Designing a minibinder for a Bantamvirus NrdH-like glutaredoxin

How can a small helical protein grip a surface where charged side chains are mixed with aromatic and aliphatic ones? Nonpolar groups gain from being covered, but polar groups pay for losing water unless they find new partners. That is the problem posed by this target, an NrdH-like glutaredoxin from Bantamvirus.

Target sequence, possibly one domain of the protein: MSSPAVTVTVFSKPDEMCPQCRATKYWLRKRNIEFEYIDITVDEGALEKLKALGHLQAPVVELKDASGAQIDVWSGHKDTKLSQHFKK

Starting binder: QDDDDYEDYEEFFGGYEDEMKEAAEKLGISYKTLMKIAYKVFSSSSDSESFREDLLETLNDYEDLFEDADPEKYKEAVTNLFVEIFESSKL

Nothing here is measured: both structures and outcomes come from computational prediction. Every substitution is in the binder, and each trial is compared with the incumbent, the best design so far. The first incumbent is the starting binder, which has no reliable pose on the target.

1. Problem: What does F12E+Y39N+S89H do in binder helices 1, 3 and 5? Solution: It ranks lower and is dropped. Aromatic rings give way to smaller polar groups, and a serine becomes a bulkier histidine. Neither design docks convincingly, so contacts cannot explain the difference.

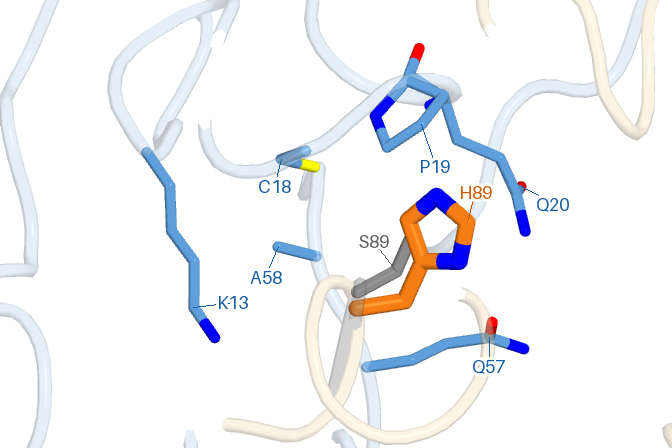
S89H near target K13, C18, P19, Q20, Q57 and A58, with the old side chain gray, the new one orange and target residues blue. The close-ups each come from a single predicted structure, whose polar contacts are dashed; only those that persist from model to model count as bonds in the text.

2. Problem: How does L91Q fare at the binder's C-terminus? Solution: The starting design ranks higher and stays. An amide replaces a hydrophobic side chain, and the variant still has no dependable placement. Leucine seems preferable here, though no contact shows why.

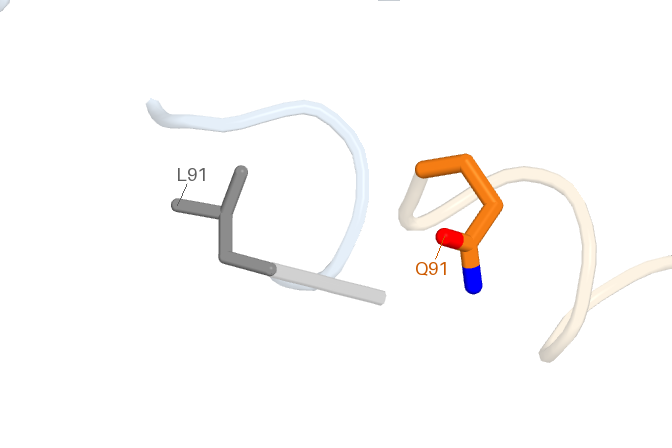
L91Q, with the old binder overlaid on the new pose and no target residue near enough to draw.

3. Problem: What about Y39H+L91Q? Solution: This pair ranks lower too. The pose remains uncertain, and since L91Q loses ground alone, the result says little about histidine in helix 3.

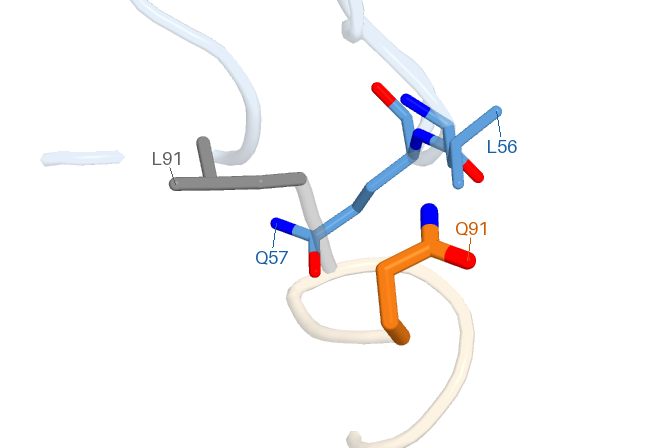
L91Q near target L56 and Q57, with the old binder overlaid on the new pose.

4. Problem: How does I85M+L91K change the binder's C-terminal end? Solution: It is predicted to weaken binding. Helix 5 trades a branched side chain for a flexible one, and the terminal leucine becomes a charged lysine. With no trustworthy pose, their effects cannot be separated.

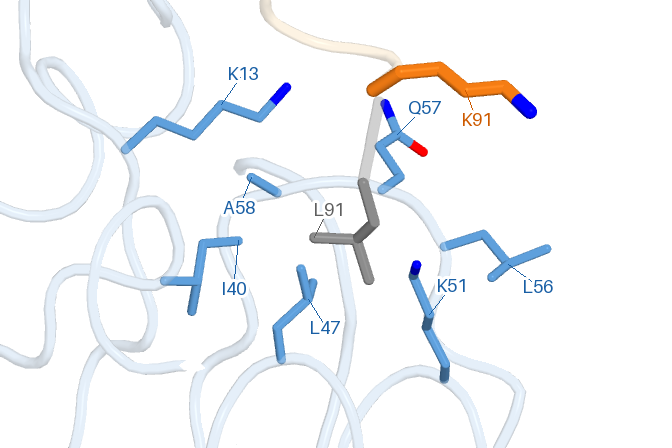
L91K near target K13, I40, L47, K51, L56, Q57 and A58.

5. Problem: What follows from D4P+F13Y+Y39F? Solution: The ranking is about the same, and the incumbent stays. Proline restricts the N-terminal loop, while one ring gains a hydroxyl and another loses one. The binder still finds no settled position.

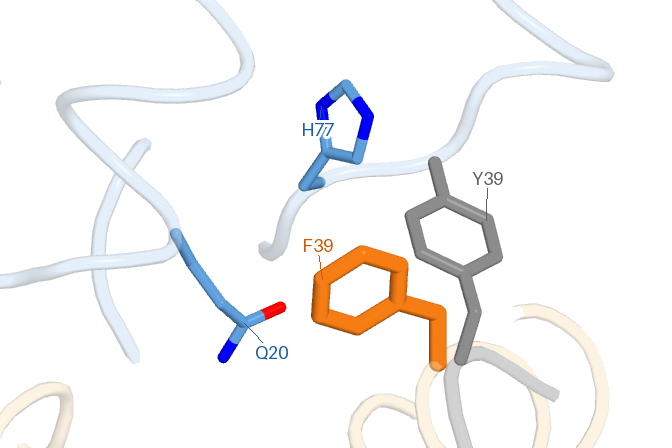
Y39F near target Q20 and H77, with the old binder overlaid on the new pose.

6. Problem: What is the effect of F86L in helix 5? Solution: Predicted binding hardly changes, so it is not kept. The position stays hydrophobic but loses its ring. Both designs dock uncertainly, making this weak evidence about what an interface would need.

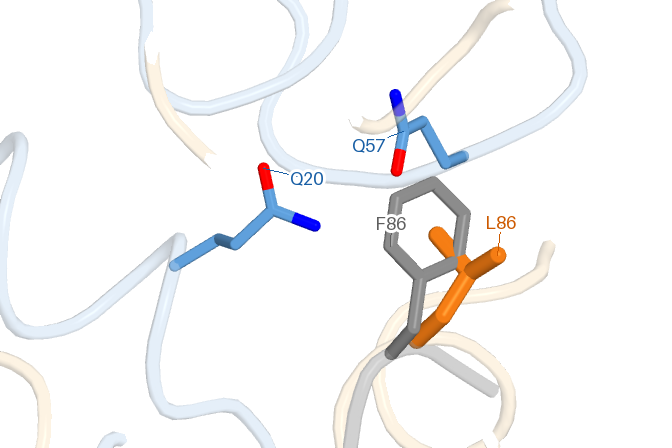
F86L near target Q20 and Q57.

7. Problem: How does F12M+S43N perform in helices 1 and 3? Solution: It ranks far higher and becomes the incumbent. A defined pose appears. Binder M12 nestles against target P19, Q20, A23 and H77, and its backbone hydrogen-bonds to target R22. Binder N43 lies against target H77, K78 and D79, hydrogen-bonding to both the side chain and backbone of D79. Flexible methionine may fit where a rigid ring cannot, and asparagine offers more polar reach than serine, but neither substitution is tested alone.

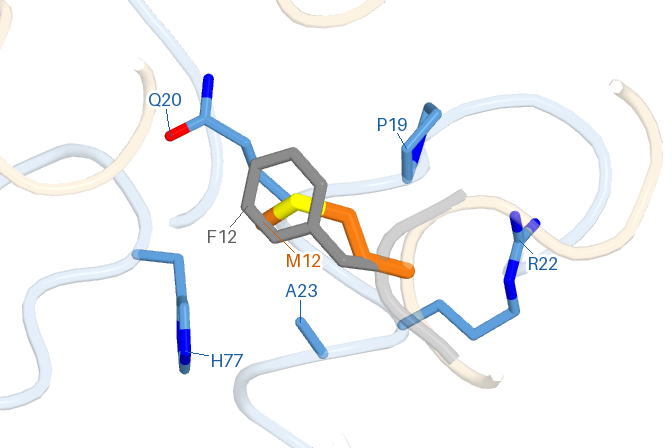
F12M among target P19, Q20, R22, A23 and H77.

8. Problem: What does Y39F do alone in this new setting? Solution: It ranks about level, and tyrosine stays. Binder Y39 touches and hydrogen-bonds to target H77 and D79, whereas phenylalanine only rests against target D79 and T80. Binder N43 loses packing on target H77 and D79, but binder D8 gains contacts with target W27 and H77, and the salt bridge to target K30 passes from binder D8 to E7. The hydroxyl appears dispensable, perhaps because these rearrangements compensate.

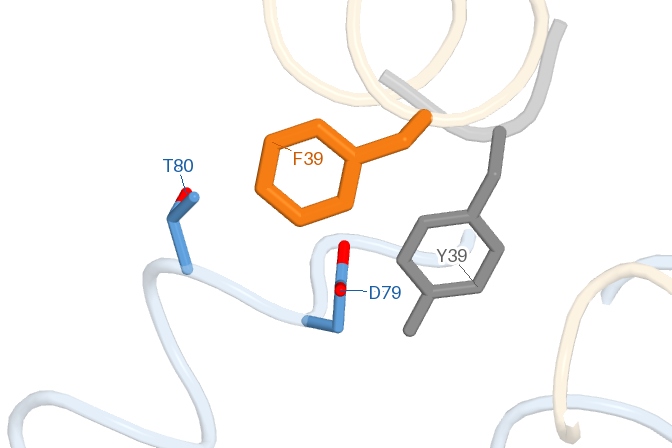
Y39F near target D79 and T80, with the old binder overlaid on the new pose.

9. Problem: What happens with F13L+Y16R+I85E? Solution: Predicted binding weakens sharply, and the incumbent stands. The defined pose is gone. In the incumbent, binder F13 and Y16 only graze target R22 and P19, respectively, while binder I85 sits against P19. Putting a carboxylate against that nonpolar ring is plausibly costly, although removing the aromatics could also disturb the binder's own fold.

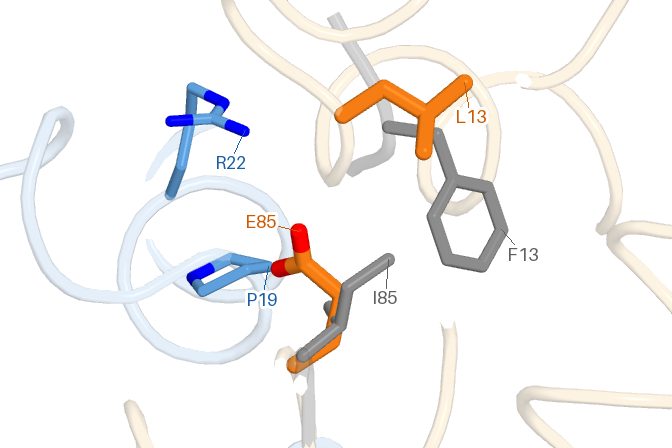
I85E and F13L near target P19 and R22.

10. Problem: How does M12Q+S46T compare? Solution: It ranks far lower and is discarded. The binder no longer docks reliably. Binder S46, in a loop, only brushes target L56 and Q57, so the well-packed M12 is the likelier source of the loss. Glutamine has a similar length, but its amide may be poorly satisfied beside target P19 and A23. The pairing leaves that unproven.

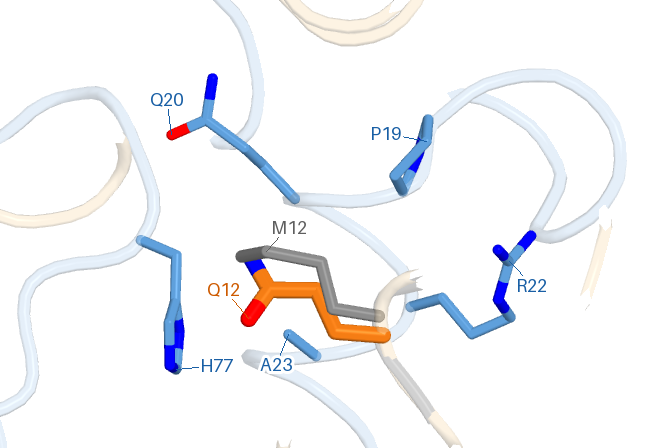
M12Q near target P19, Q20, R22, A23 and H77, with the variant overlaid on the earlier pose.

11. Problem: What does F13K+G14P do where helix 1 ends? Solution: It is predicted to weaken binding greatly and is not kept. Both original residues make only glancing contact with target R22, yet the pose dissolves. Lysine may be repelled by that arginine, or proline may distort the turn. The lost contacts alone explain little.

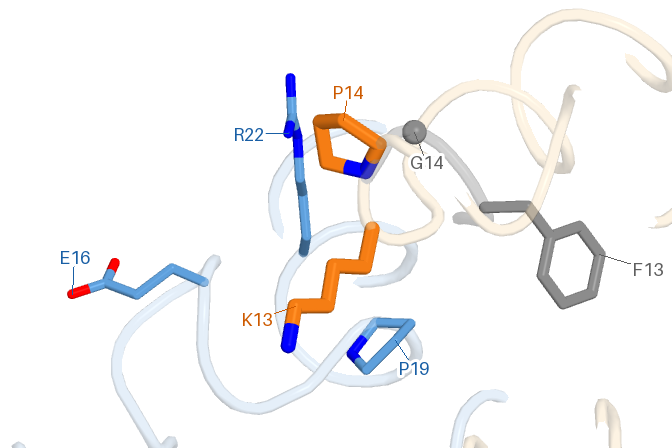
G14P and F13K near target E16, P19 and R22.

12. Problem: What comes of F86Y in helix 5? Solution: The variant ranks higher and takes over as incumbent. Binder position 86 lies against target Q57 before and after, so the gain belongs to the added hydroxyl without any new contact to explain it. Tyrosine may simply suit a polar neighbor better.

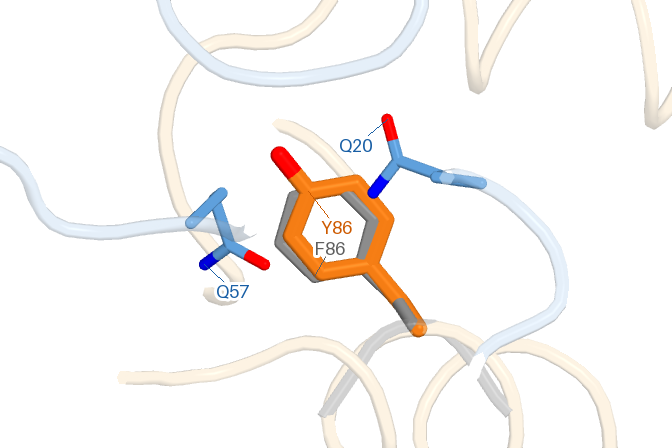
F86Y near target Q20 and Q57.

13. Problem: How does E7F+F13E fare near the N-terminus? Solution: It ranks much lower, leaving the incumbent in place. The pose shifts. Binder E7 touches and hydrogen-bonds to target Y26, but F7 lies on target H77 instead, and binder E13 has no steady partner. Binder S89 gains packing on target C18, while binder D8, M12 and Y39 lose their polar links to target K30, R22 and H77, respectively. Every replacement of F13 with a non-aromatic residue so far accompanies a large loss, suggesting a structural role, though none is tested alone.

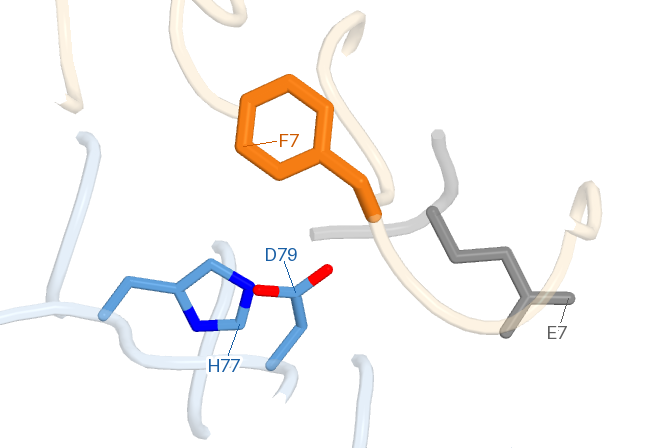
E7F near target H77 and D79, with the old binder overlaid on the new pose.

14. Problem: What results from E7M+L91K, at opposite ends of the binder? Solution: Binding is predicted to be far weaker, so both are dropped. No reliable pose survives. Methionine cannot reproduce the hydrogen bond from binder E7 to target Y26. In the incumbent, binder L91 fits among target L47, K51, H55, L56, Q57 and A58, with a backbone-to-backbone hydrogen bond to L56. Lysine would bring charge into this partly hydrophobic pocket, beside target K51. Either change could matter, but the earlier loss with L91Q alone also supports leucine.

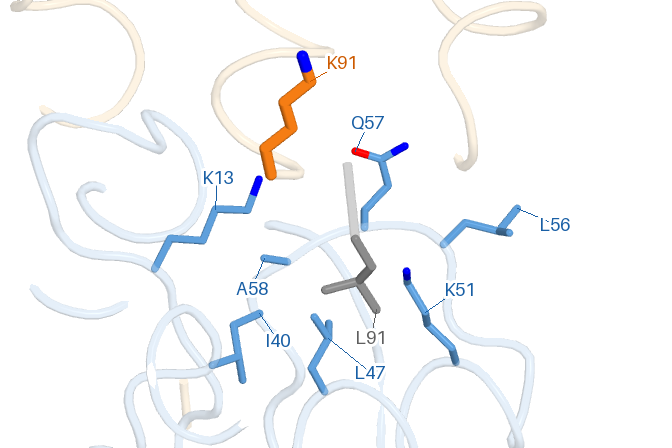
L91K near target K13, I40, L47, K51, L56, Q57 and A58, with the variant overlaid on the earlier pose.

15. Problem: What is the effect of S46D+S88E? Solution: The pair is predicted to strengthen binding and is carried forward. Binder loop position 46 goes from skimming target L56 and Q57 to forming a salt bridge with target K78. In helix 5, binder E88 keeps the backbone hydrogen bond to target K13 and adds packing on target P19. Binder S89 also gains a hydrogen bond to the backbone of target Q20. Charge pairing and the longer side chain may both contribute.

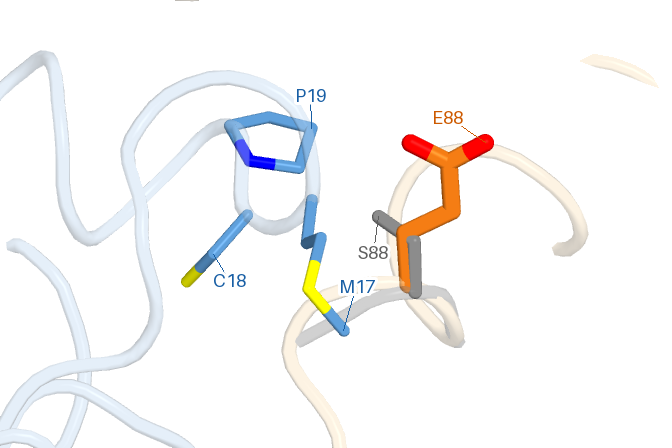
S88E near target M17, C18 and P19.

16. Problem: Where does D8E+G14A+K90R place? Solution: It ranks higher, making it the new incumbent. Binder E8 retains the salt bridge to target K30, adds another to target R31, and lies against target Y26 and W27. Binder A14 and R90 keep their backbone hydrogen bonds to target R22 and K13, respectively. Binder Y6 takes over contact with target Y26 from binder E7, which now pairs with target K30, while binder N43 leaves target H77. Glutamate's extra reach is an attractive explanation, but the substitutions are not separated.

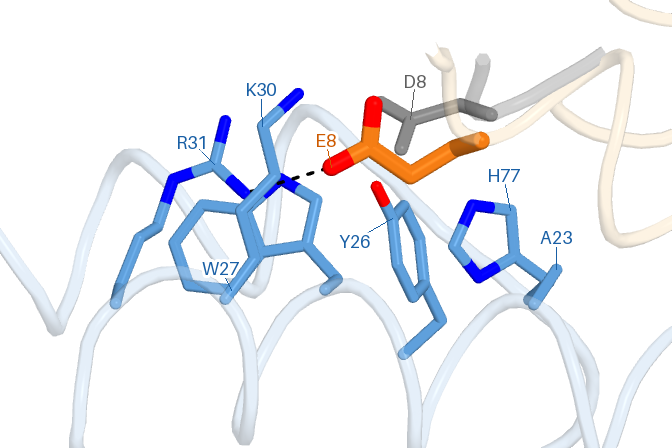
D8E among target A23, Y26, W27, K30, R31 and H77.

17. Problem: How does E11I+D47Y turn out? Solution: It ranks lower, and neither substitution is kept. Binder I11 preserves the contacts with target R22 and Y26 and removes a like charge near target D15. Binder Y47 packs against target L56, which aspartate only grazes, and the backbone of binder D3 bonds to target Y26. However, binder Y6 loses packing on target Y26, binder E7 its salt bridge to target K30, and binder A14 its backbone bond to target R22. These losses may outweigh the local gains.

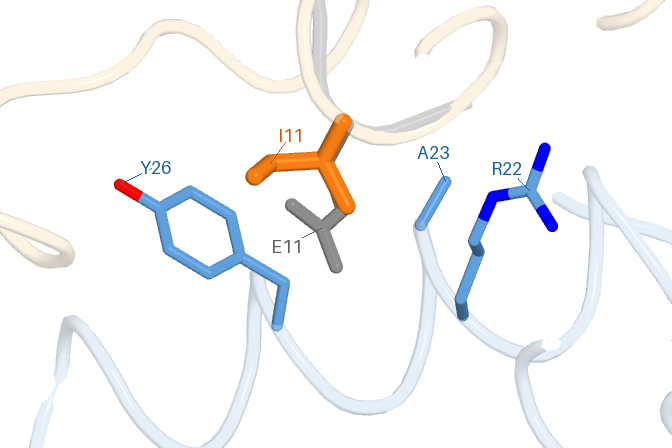
E11I near target R22, A23 and Y26.

18. Problem: What does S89N do in helix 5? Solution: It is predicted to weaken binding, so serine stays. Asparagine keeps the contacts with target Q20 and the backbone pairing with target A58, and adds packing on target C18. Yet binder E8 loses its salt bridge to target K30, binder S45 its backbone bond to target K78, and binder E88 its packing on target P19. The larger side chain may nudge the whole binder out of position.

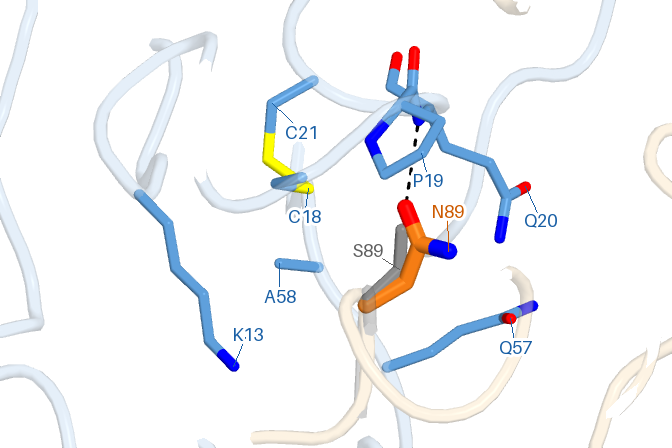
S89N among target K13, C18, P19, Q20, C21, Q57 and A58.

The best design overall comes from trial 16 and carries D8E+F12M+G14A+S43N+S46D+F86Y+S88E+K90R. It ranks far higher than the start and has a confidently predicted interface.

Final binder: QDDDDYEEYEEMFAGYEDEMKEAAEKLGISYKTLMKIAYKVFNSSDDSESFREDLLETLNDYEDLFEDADPEKYKEAVTNLFVEIYEESRL

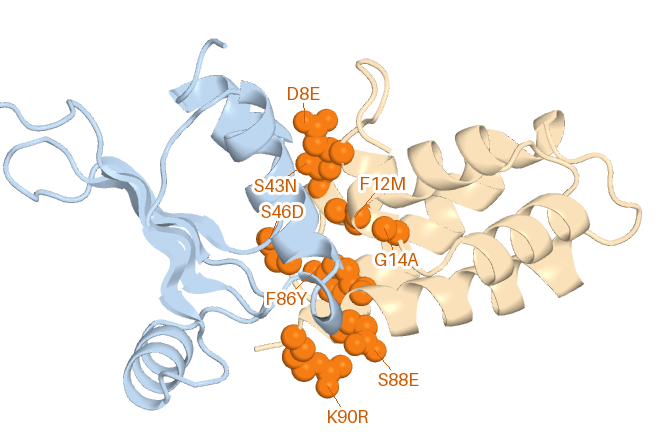
The final complex, with the target pale blue, the binder pale orange and side chains that differ from the start as orange spheres.

What does this target want from a binder? The predictions favor nonpolar side chains at the packed positions: methionine at binder 12 against target P19 and A23, isoleucine at binder 85 against target P19, and leucine at binder 91 in the pocket around target L47 and L56. They also favor acids that reach the target's basic residues, with binder E7 and E8 at the K30 and R31 patch and binder D46 at K78.

Between these anchors, the modelled interface uses binder N43 to hydrogen-bond with target D79, an aromatic ring at binder 39 beside that aspartate, tyrosine at binder 86 against target Q57, and a small serine at binder 89 near target Q20. Backbone hydrogen bonds to target K13, R22, L56 and A58 help hold the arrangement.

The predictions disfavor polar or charged replacements at binder 12, 85 and 91, nonpolar ones at 7, extra bulk at 89, and loss of the ring at 13. Most of this evidence comes from combined substitutions, with only F86Y, S89N, L91Q and the neutral Y39F and F86L tested singly. A new local contact is best judged together with what the rest of the interface loses.